Researcher: The target is ORF133: MKKHEVKDKRRLVKKNGTKVTVINKNDKRITSPSRICCICGEQLSKINYSNGTVLAKEDHIHIQYGSLVYLDMCKNVSNCYKNLKERGELDE

The starting nanobody, numbered sequentially along the chain, is: EVQLVESGGGLVQAGGSLRLSCAASGFTTNILSVTWYRQAPGKEREWVAAIYSDGSIFYADSVKGRFTISRDNSKNTVYLQMNSLKPEDTAVYYCNVLLRTDDGLYVEYWGQGTQVTVSS

The two are predicted to dock like this:
């Protein structure tokens, strides 16, 4: 995937959402331990499994598609580039 | 289309047991995790138990030792065995699946929920 394709895919995912929310790192309002960037697979939530505390591990965008489908995305596209490159999925 | 259906909820007396099922359809591979959540009236949704594709299993402290999560890959189904139920376990229980789609997106899917009511 080329960098411009990453940008285009990120734009499309955000545009097609029914509600888009920006989440800052350490935000404790999140209750889902399974938040992963839909583009690059970055873990976006942090959980302390000994007490069940969940918080935002990274700045991200939380995107709803109706009531039952959610996507999350790194706030900074450069994090997507880094992770895709590490997996051999980014053409430079 | 991916669909998740929870079942096995109901009314049970304190000390009783229920087994919840989360059946997934519309895919057979690429499930990365299955997580049970619950939400009681007037409270925020909280996670309960999770099972990951590498076999890792985690429980919230409030249910540890009483609840058991398990997975039957041949049926694409995850179970939550709930023993020694207490009135404070009363909630709508939701199944959540994290998967990777055929086009490479990581997507979180939710079921509609199943009601569990524990009477004292």
């Amino acid at each position: 995937m080329k960098k411009h394709e990453v940008k285009d895919k990120r734009r499309l995912v955000k545009k097609n959402g029914t509600k888009v929310t920006v989440i800052n790192k350490n935000d404790k309002r999140i209750t889902s331990p399974s938040r992963i960037c839909c583009i690059c697979g970055e873990q976006l939530s942090k959980i302390n499994y000994s007490n069940g505390t969940v918080l935002a591990k990274e700045d991200h965008i939380h995107i709803q598609y109706g009531s039952l489908v959610y996507l999350d995305m790194c706030k900074n596209v450069s994090n997507c580039y880094k992770n895709l490159k590490e997996r051999g999925e980014l053409d430079e | 289309e991916v669909q998740l259906v929870e079942s096995g909820g109901g009314l049970v007396q304190a000390g009783g047991s229920l087994r919840l099922s989360c059946a997934a359809s519309g895919f057979t591979t690429n499930i990365l995790s299955v997580t049970w959540y619950r939400q009681a009236p007037g409270k925020e949704r909280e996670w309960v138990a999770a099972i990951y594709s590498d076999g890792s299993i985690f429980y919230a402290d409030s249910v540890k030792g009483r609840f058991t999560i398990s997975r039957d890959n041949s049926k694409n189904t995850v179970y939550l065995q709930m023993n020694s139920l207490k009135p404070e376990d009363t909630a709508v229980y939701y199944c959540n699946v994290l998967l990777r789609t055929d086009d490479g997106l990581y997507v979180e899917y939710w079921g509609q929920g199943t009601q569990v009511t524990v009477s004292s």

Modeller: Every structure and binding outcome here is a prediction, with no measured affinity behind it.

Researcher: Weaker or stronger: the binder with S to I at position 33?

Modeller: Stronger, by prediction, so it becomes the incumbent. In CDR1, serine only grazes the target's S34, while isoleucine packs against it. The larger, branched side chain probably fills space that serine leaves open.

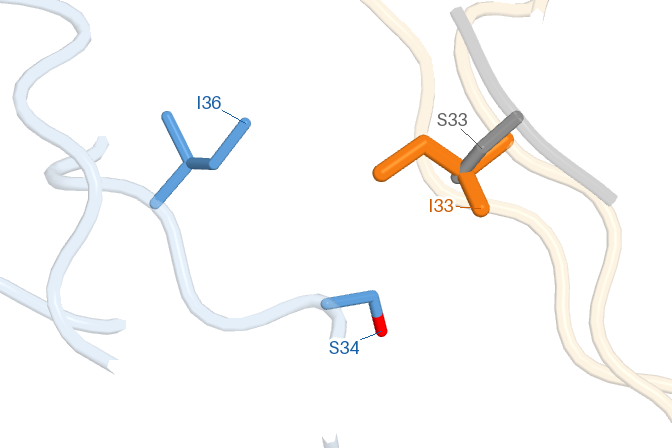
S to I at position 33 near target S34 and I36, with the old side chain gray, the new one orange and target residues blue. Only one of the repeated predictions is pictured each time, with dashes for its possible hydrogen bonds; the text goes by what most predictions agree on, which may be fewer bonds.

Researcher: Relative to the incumbent, is E to Q at position 108 tighter or looser?

Modeller: Predicted to be much looser, so it is dropped. This CDR3 glutamate hydrogen-bonds to the target's S32, packs against Y70 and pairs backbones with it. Glutamine might seem to relieve repulsion from the target's D72, but the mutant has no reliable docked structure to explain its result.

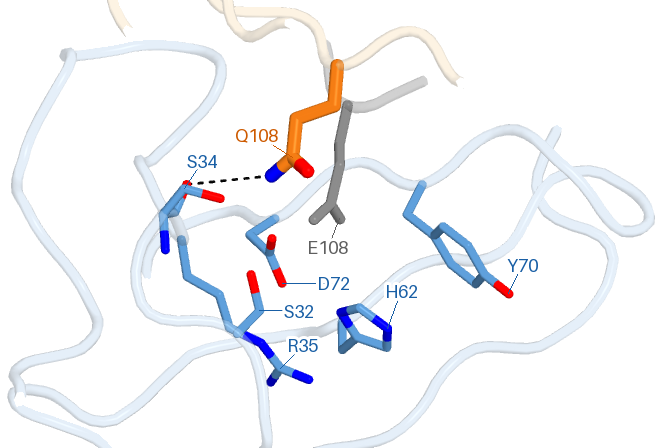
E to Q at position 108, with target S32, Y70 and D72.

Researcher: Would I to A at position 33 be an upgrade?

Modeller: No, a predicted downgrade. Alanine loses the packing against the target's S34, although the binder's E108 gains a hydrogen bond there. Like serine, alanine seems too small, and isoleucine stays.

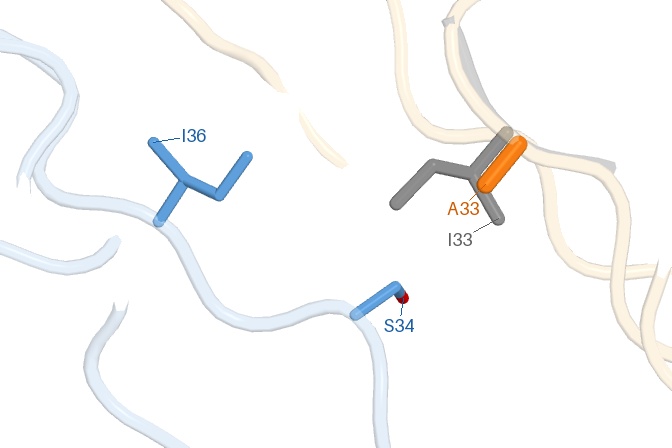
I to A at position 33, with target S34 and I36.

Researcher: Weaker or stronger with L to N at position 98?

Modeller: Stronger in the model, and it takes over as incumbent. Leucine in CDR3 packs against the target's I36. Asparagine keeps that, adds packing on S34 and hydrogen-bonds to its backbone. The binder's L32 and I33 now reach I36 too, and its T35 meets the target's P33, though some polar contacts elsewhere disappear. A more compact residue may let CDR1 settle closer.

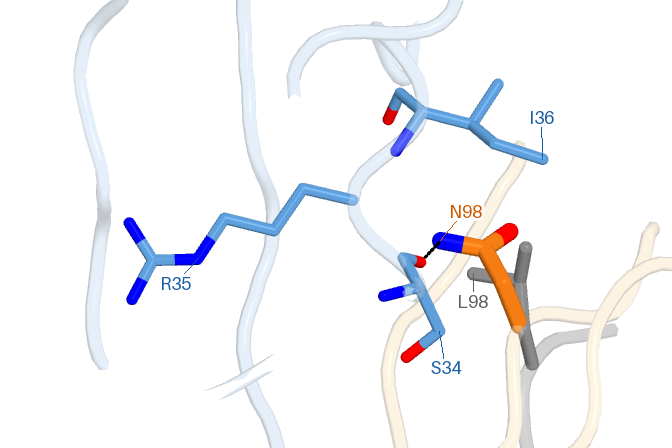
L to N at position 98, with target S34 and I36.

Researcher: Tighter or looser with F to Y at position 58 plus L to A at position 99?

Modeller: Neither; predicted affinity roughly matches the incumbent, which stays. Either ring at 58, in CDR2, packs against the target's Y49, and neither residue at 99, in CDR3, makes lasting contact. The binder's Y52 loses a hydrogen bond to the target's I47 backbone, at little apparent net cost.

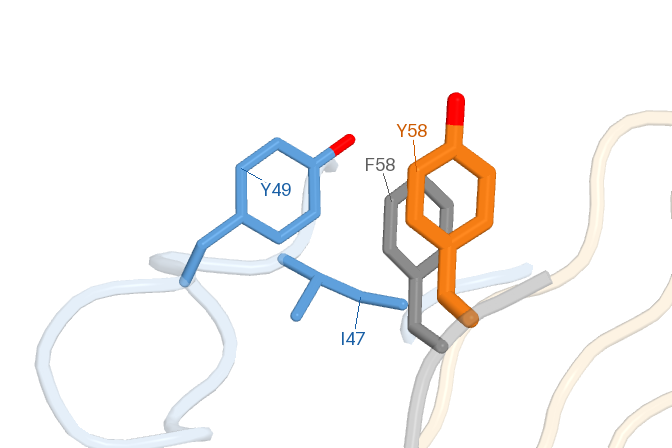
F to Y at position 58, with target I47 and Y49.

Researcher: Suppose we swap T to V at position 35 and N to V at position 98. An upgrade?

Modeller: Yes, a predicted upgrade, and both carry forward. At 35, in CDR1, valine packs against the target's P33 as threonine does. At 98 it gives up the S34 contacts but keeps I36. The binder's W47 and Y52 gain packing on P33, and F58 on the target's I47. Nonpolar side chains plausibly suit this patch, but neither swap can be credited alone.

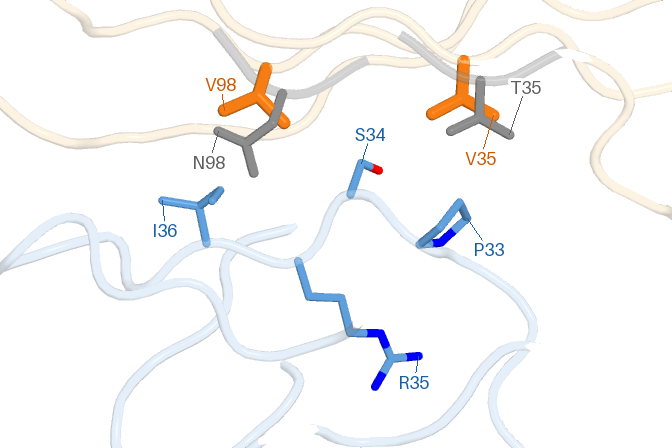
T to V at position 35 and N to V at position 98, with target P33, S34 and I36.

Researcher: Weaker or stronger: R to G at position 100 with Y to W at position 106?

Modeller: Much weaker, as computed, so both CDR3 swaps are discarded. Glycine loses arginine's salt bridge to the target's E89. Tryptophan keeps tyrosine's packing on the target's I36 and C38 and the backbone bond to C38, but loses C37, G41 and the hydrogen bond to R87. Either swap could be responsible.

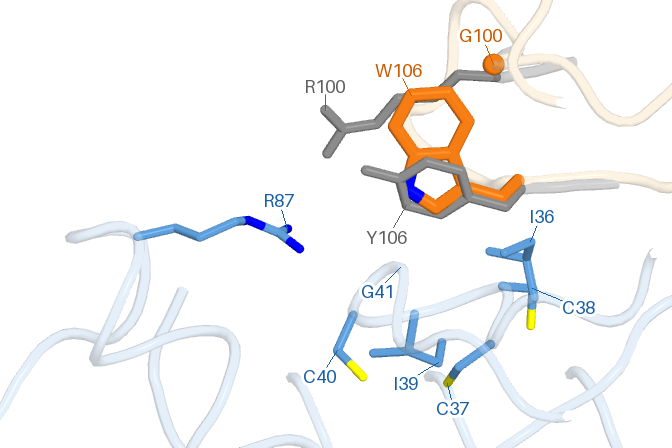
R to G at position 100 and Y to W at position 106, with target I36, C38, G41 and R87.

Researcher: Is the mutant with Y to S at position 52 and F to Q at position 58 tighter or looser?

Modeller: Looser, by prediction, and the incumbent holds. Tyrosine packs against the target's P33 and hydrogen-bonds to its backbone; serine does neither. Glutamine at 58 keeps the target's Y49 but loses I47. Together these CDR2 rings probably cover nonpolar surface that smaller, polar residues leave exposed.

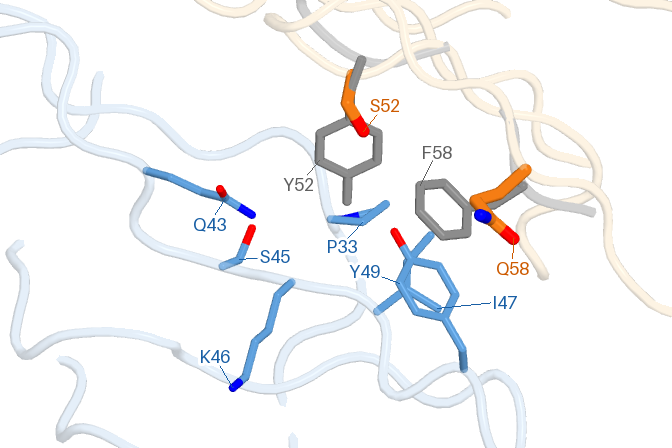
Y to S at position 52 and F to Q at position 58, with target P33, I47 and Y49.

Researcher: Would V to P at position 35 improve binding?

Modeller: No, the model makes it a downgrade, so valine stays. Proline keeps the target's P33 and adds S34, but the binder's W47 loses its packing on P33, Y52 its hydrogen bond there, and I33 its contact with the target's I36. Proline's constrained backbone may shift these neighbours.

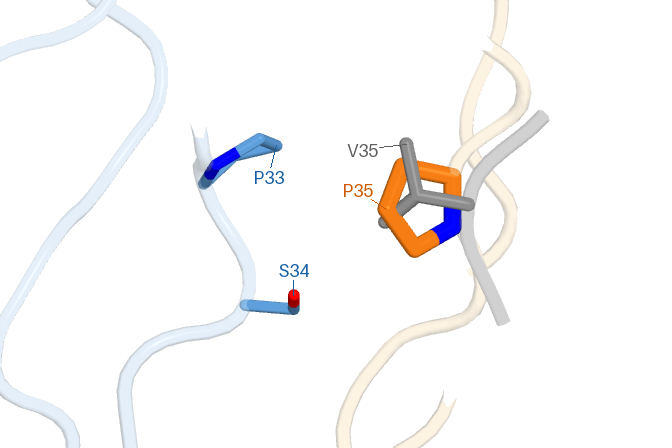
V to P at position 35, with target P33 and S34.

Researcher: Weaker or stronger with L to W at position 105?

Modeller: Neither, in the prediction, so leucine remains. This CDR3 residue packs against the target's K9 and C38, and tryptophan extends to V13 and I39. Meanwhile the binder's I33 loses its packing, which may cancel the gain.

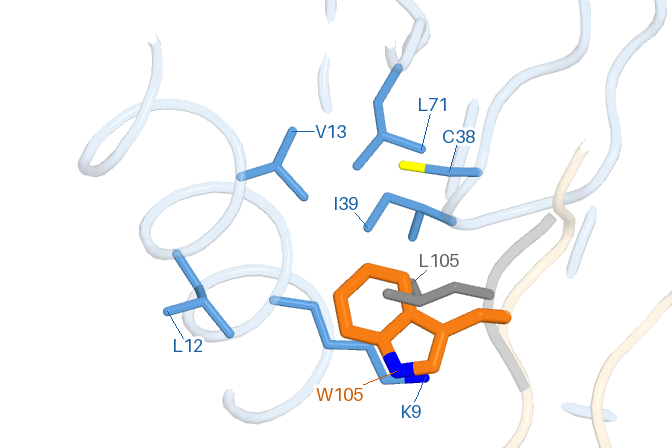
L to W at position 105, with target K9, V13, C38 and I39.

Researcher: Against the incumbent, is E to Y at position 108 tighter or looser?

Modeller: Neither; computed affinity is about level, and the swap is not kept. Tyrosine packs along the target's R35, I36, Y70, L71 and D72, and hydrogen-bonds to D72 and the I36 backbone. The charge repulsion goes, but so do the backbone pairing with Y70 and the packing of binder Y109 on target V69. It looks like an even trade.

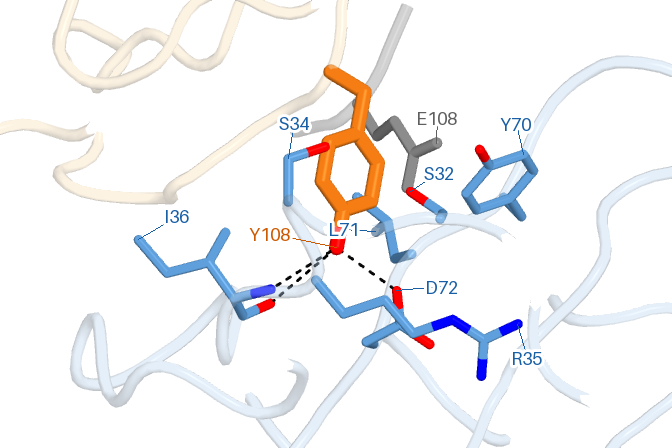
E to Y at position 108, with target R35, I36, Y70 and D72.

Researcher: Suppose we swap R to K at position 100. Is that an upgrade?

Modeller: No, more of a predicted wash, and arginine stays. Arginine bridges to the target's E89 but also lies near the like-charged R87. Lysine holds no lasting contact, so that salt bridge appears dispensable.

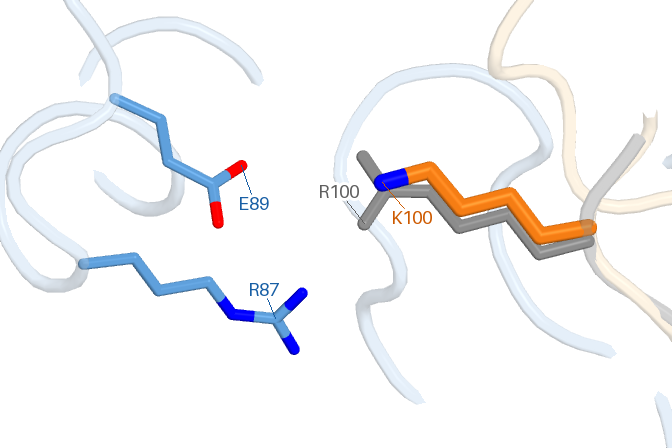
R to K at position 100, with target R87 and E89.

Researcher: Weaker or stronger: Y to T at position 109?

Modeller: Predicted to be far weaker, so it is set aside. This CDR3 tyrosine packs against the target's V69, and threonine loses touch. Contacts also shift at binder I33, Y37 and W47, suggesting that the ring helps seat the whole nanobody.

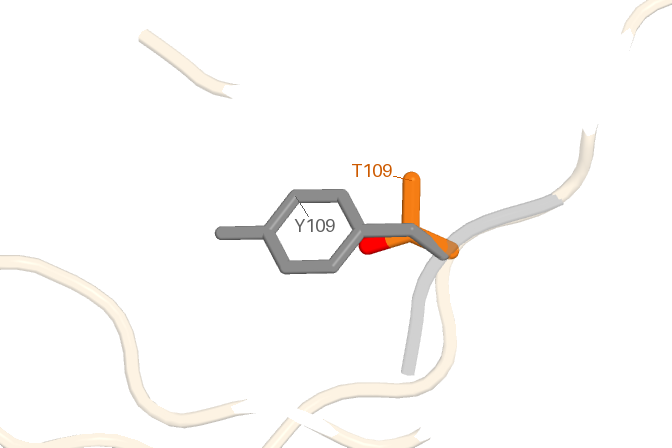
Y to T at position 109, with the old binder laid onto the new pose and no target residue close enough to draw.

Researcher: Tighter or looser with E to F at position 108?

Modeller: Much looser in the model, and glutamate stays. Phenylalanine packs only against the target's Y70, losing the backbone pairing without gaining tyrosine's hydrogen bonds. That points to tyrosine's hydroxyl as the compensation, although the glutamine result shows that polarity alone is not enough.

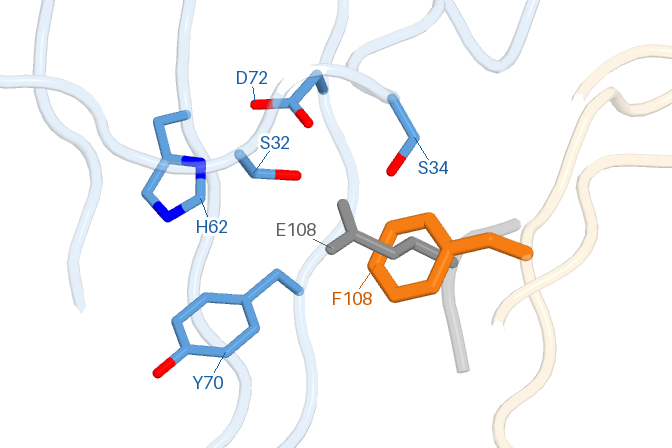
E to F at position 108, with target Y70 and D72.

Researcher: Would R to N at position 100 be an upgrade?

Modeller: No, a large predicted downgrade, and it is dropped. Asparagine loses the bridge to the target's E89, but so does lysine, so contacts don't explain the difference. Length or positive charge may matter, which would also fit the glycine mutant.

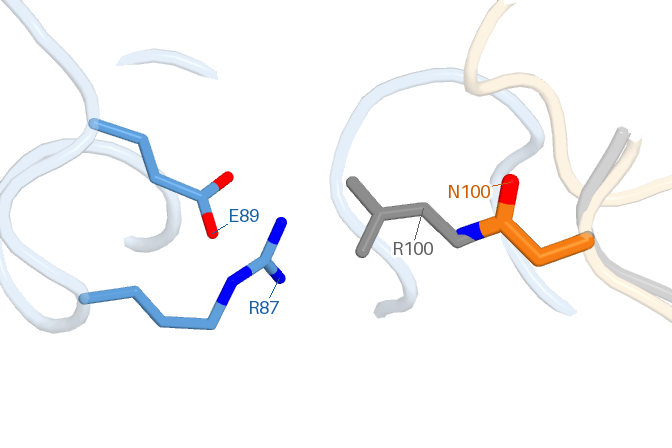
R to N at position 100, with target R87 and E89.

Researcher: Weaker or stronger with L to E at position 105?

Modeller: Far weaker, as modelled, so leucine stays. Glutamate forms a salt bridge with the target's K9 but gives up the packing on K9 and C38. Since leucine and tryptophan both serve, the site seems to favor nonpolar cover over charge pairing.

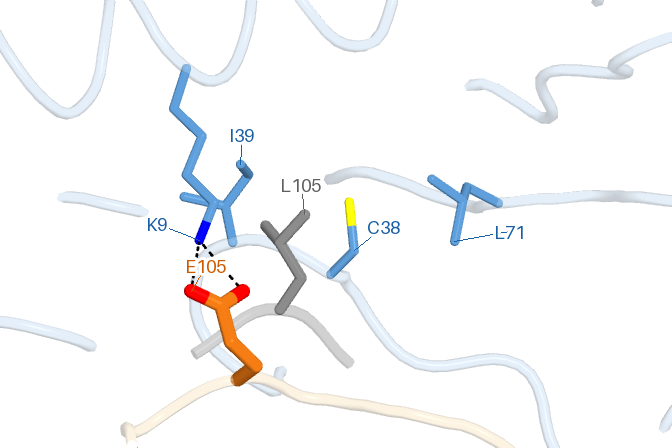
L to E at position 105, with target K9 and C38.

Researcher: Is F to M at position 58 with Y to A at position 106 tighter or looser?

Modeller: Predicted to be much looser, and neither swap is kept. They remove the ring against the target's I47 and Y49 and the one against I36, C37, C38 and G41. No trustworthy complex emerges, so the new contacts and each swap's share are unknown.

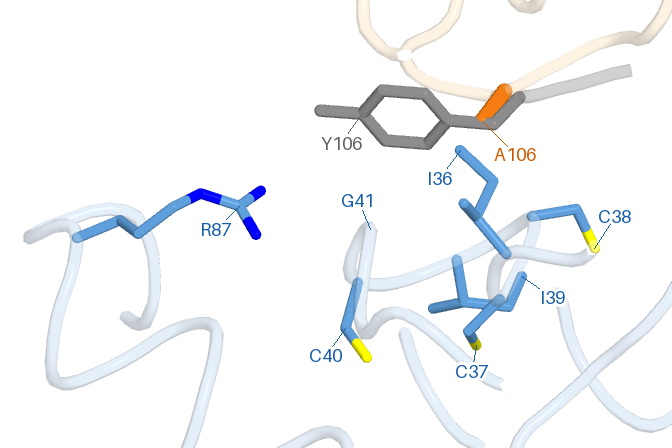
Y to A at position 106, with target I36, C37, C38, G41 and R87.

Researcher: Which design is best overall?

Modeller: The incumbent, with S to I at position 33, T to V at position 35 and L to V at position 98. It is predicted to bind far better than the start, with a confidently modelled interface: EVQLVESGGGLVQAGGSLRLSCAASGFTTNILIVVWYRQAPGKEREWVAAIYSDGSIFYADSVKGRFTISRDNSKNTVYLQMNSLKPEDTAVYYCNVVLRTDDGLYVEYWGQGTQVTVSS

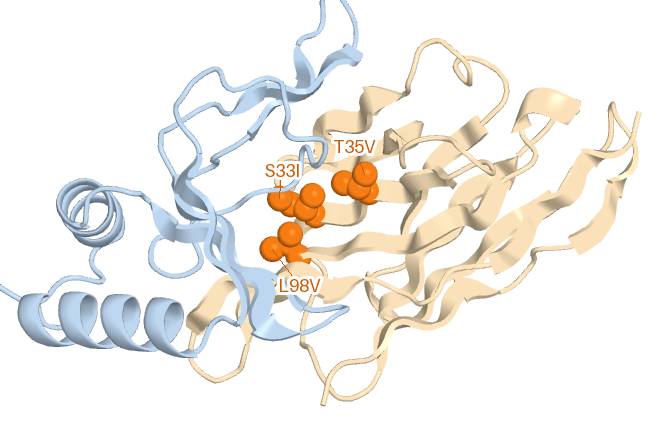
The final complex, with the target pale blue, the binder pale orange and side chains that differ from the start as orange spheres.

Researcher: What does this target want from a binder?

Modeller: The predictions favor nonpolar packing on the target's P33 to I36 loop, from binder I33, V35 and V98. They favor rings at binder 52 and 58, which join framework W47 around the target's P33, I47 and Y49.

In CDR3, they favor leucine or tryptophan at 105, tyrosine at 106 and 109, arginine or lysine at 100, and glutamate or tyrosine at 108. Binder V107 through W110 lie along the target's L68 to L71, with backbone pairing from E108 and W110.

They argue against small residues at 33, proline at 35, asparagine at 100, glutamate at 105, glutamine or phenylalanine at 108, and threonine at 109. Changes to the rings at 52 and 106 also look risky, though these appear only alongside other swaps.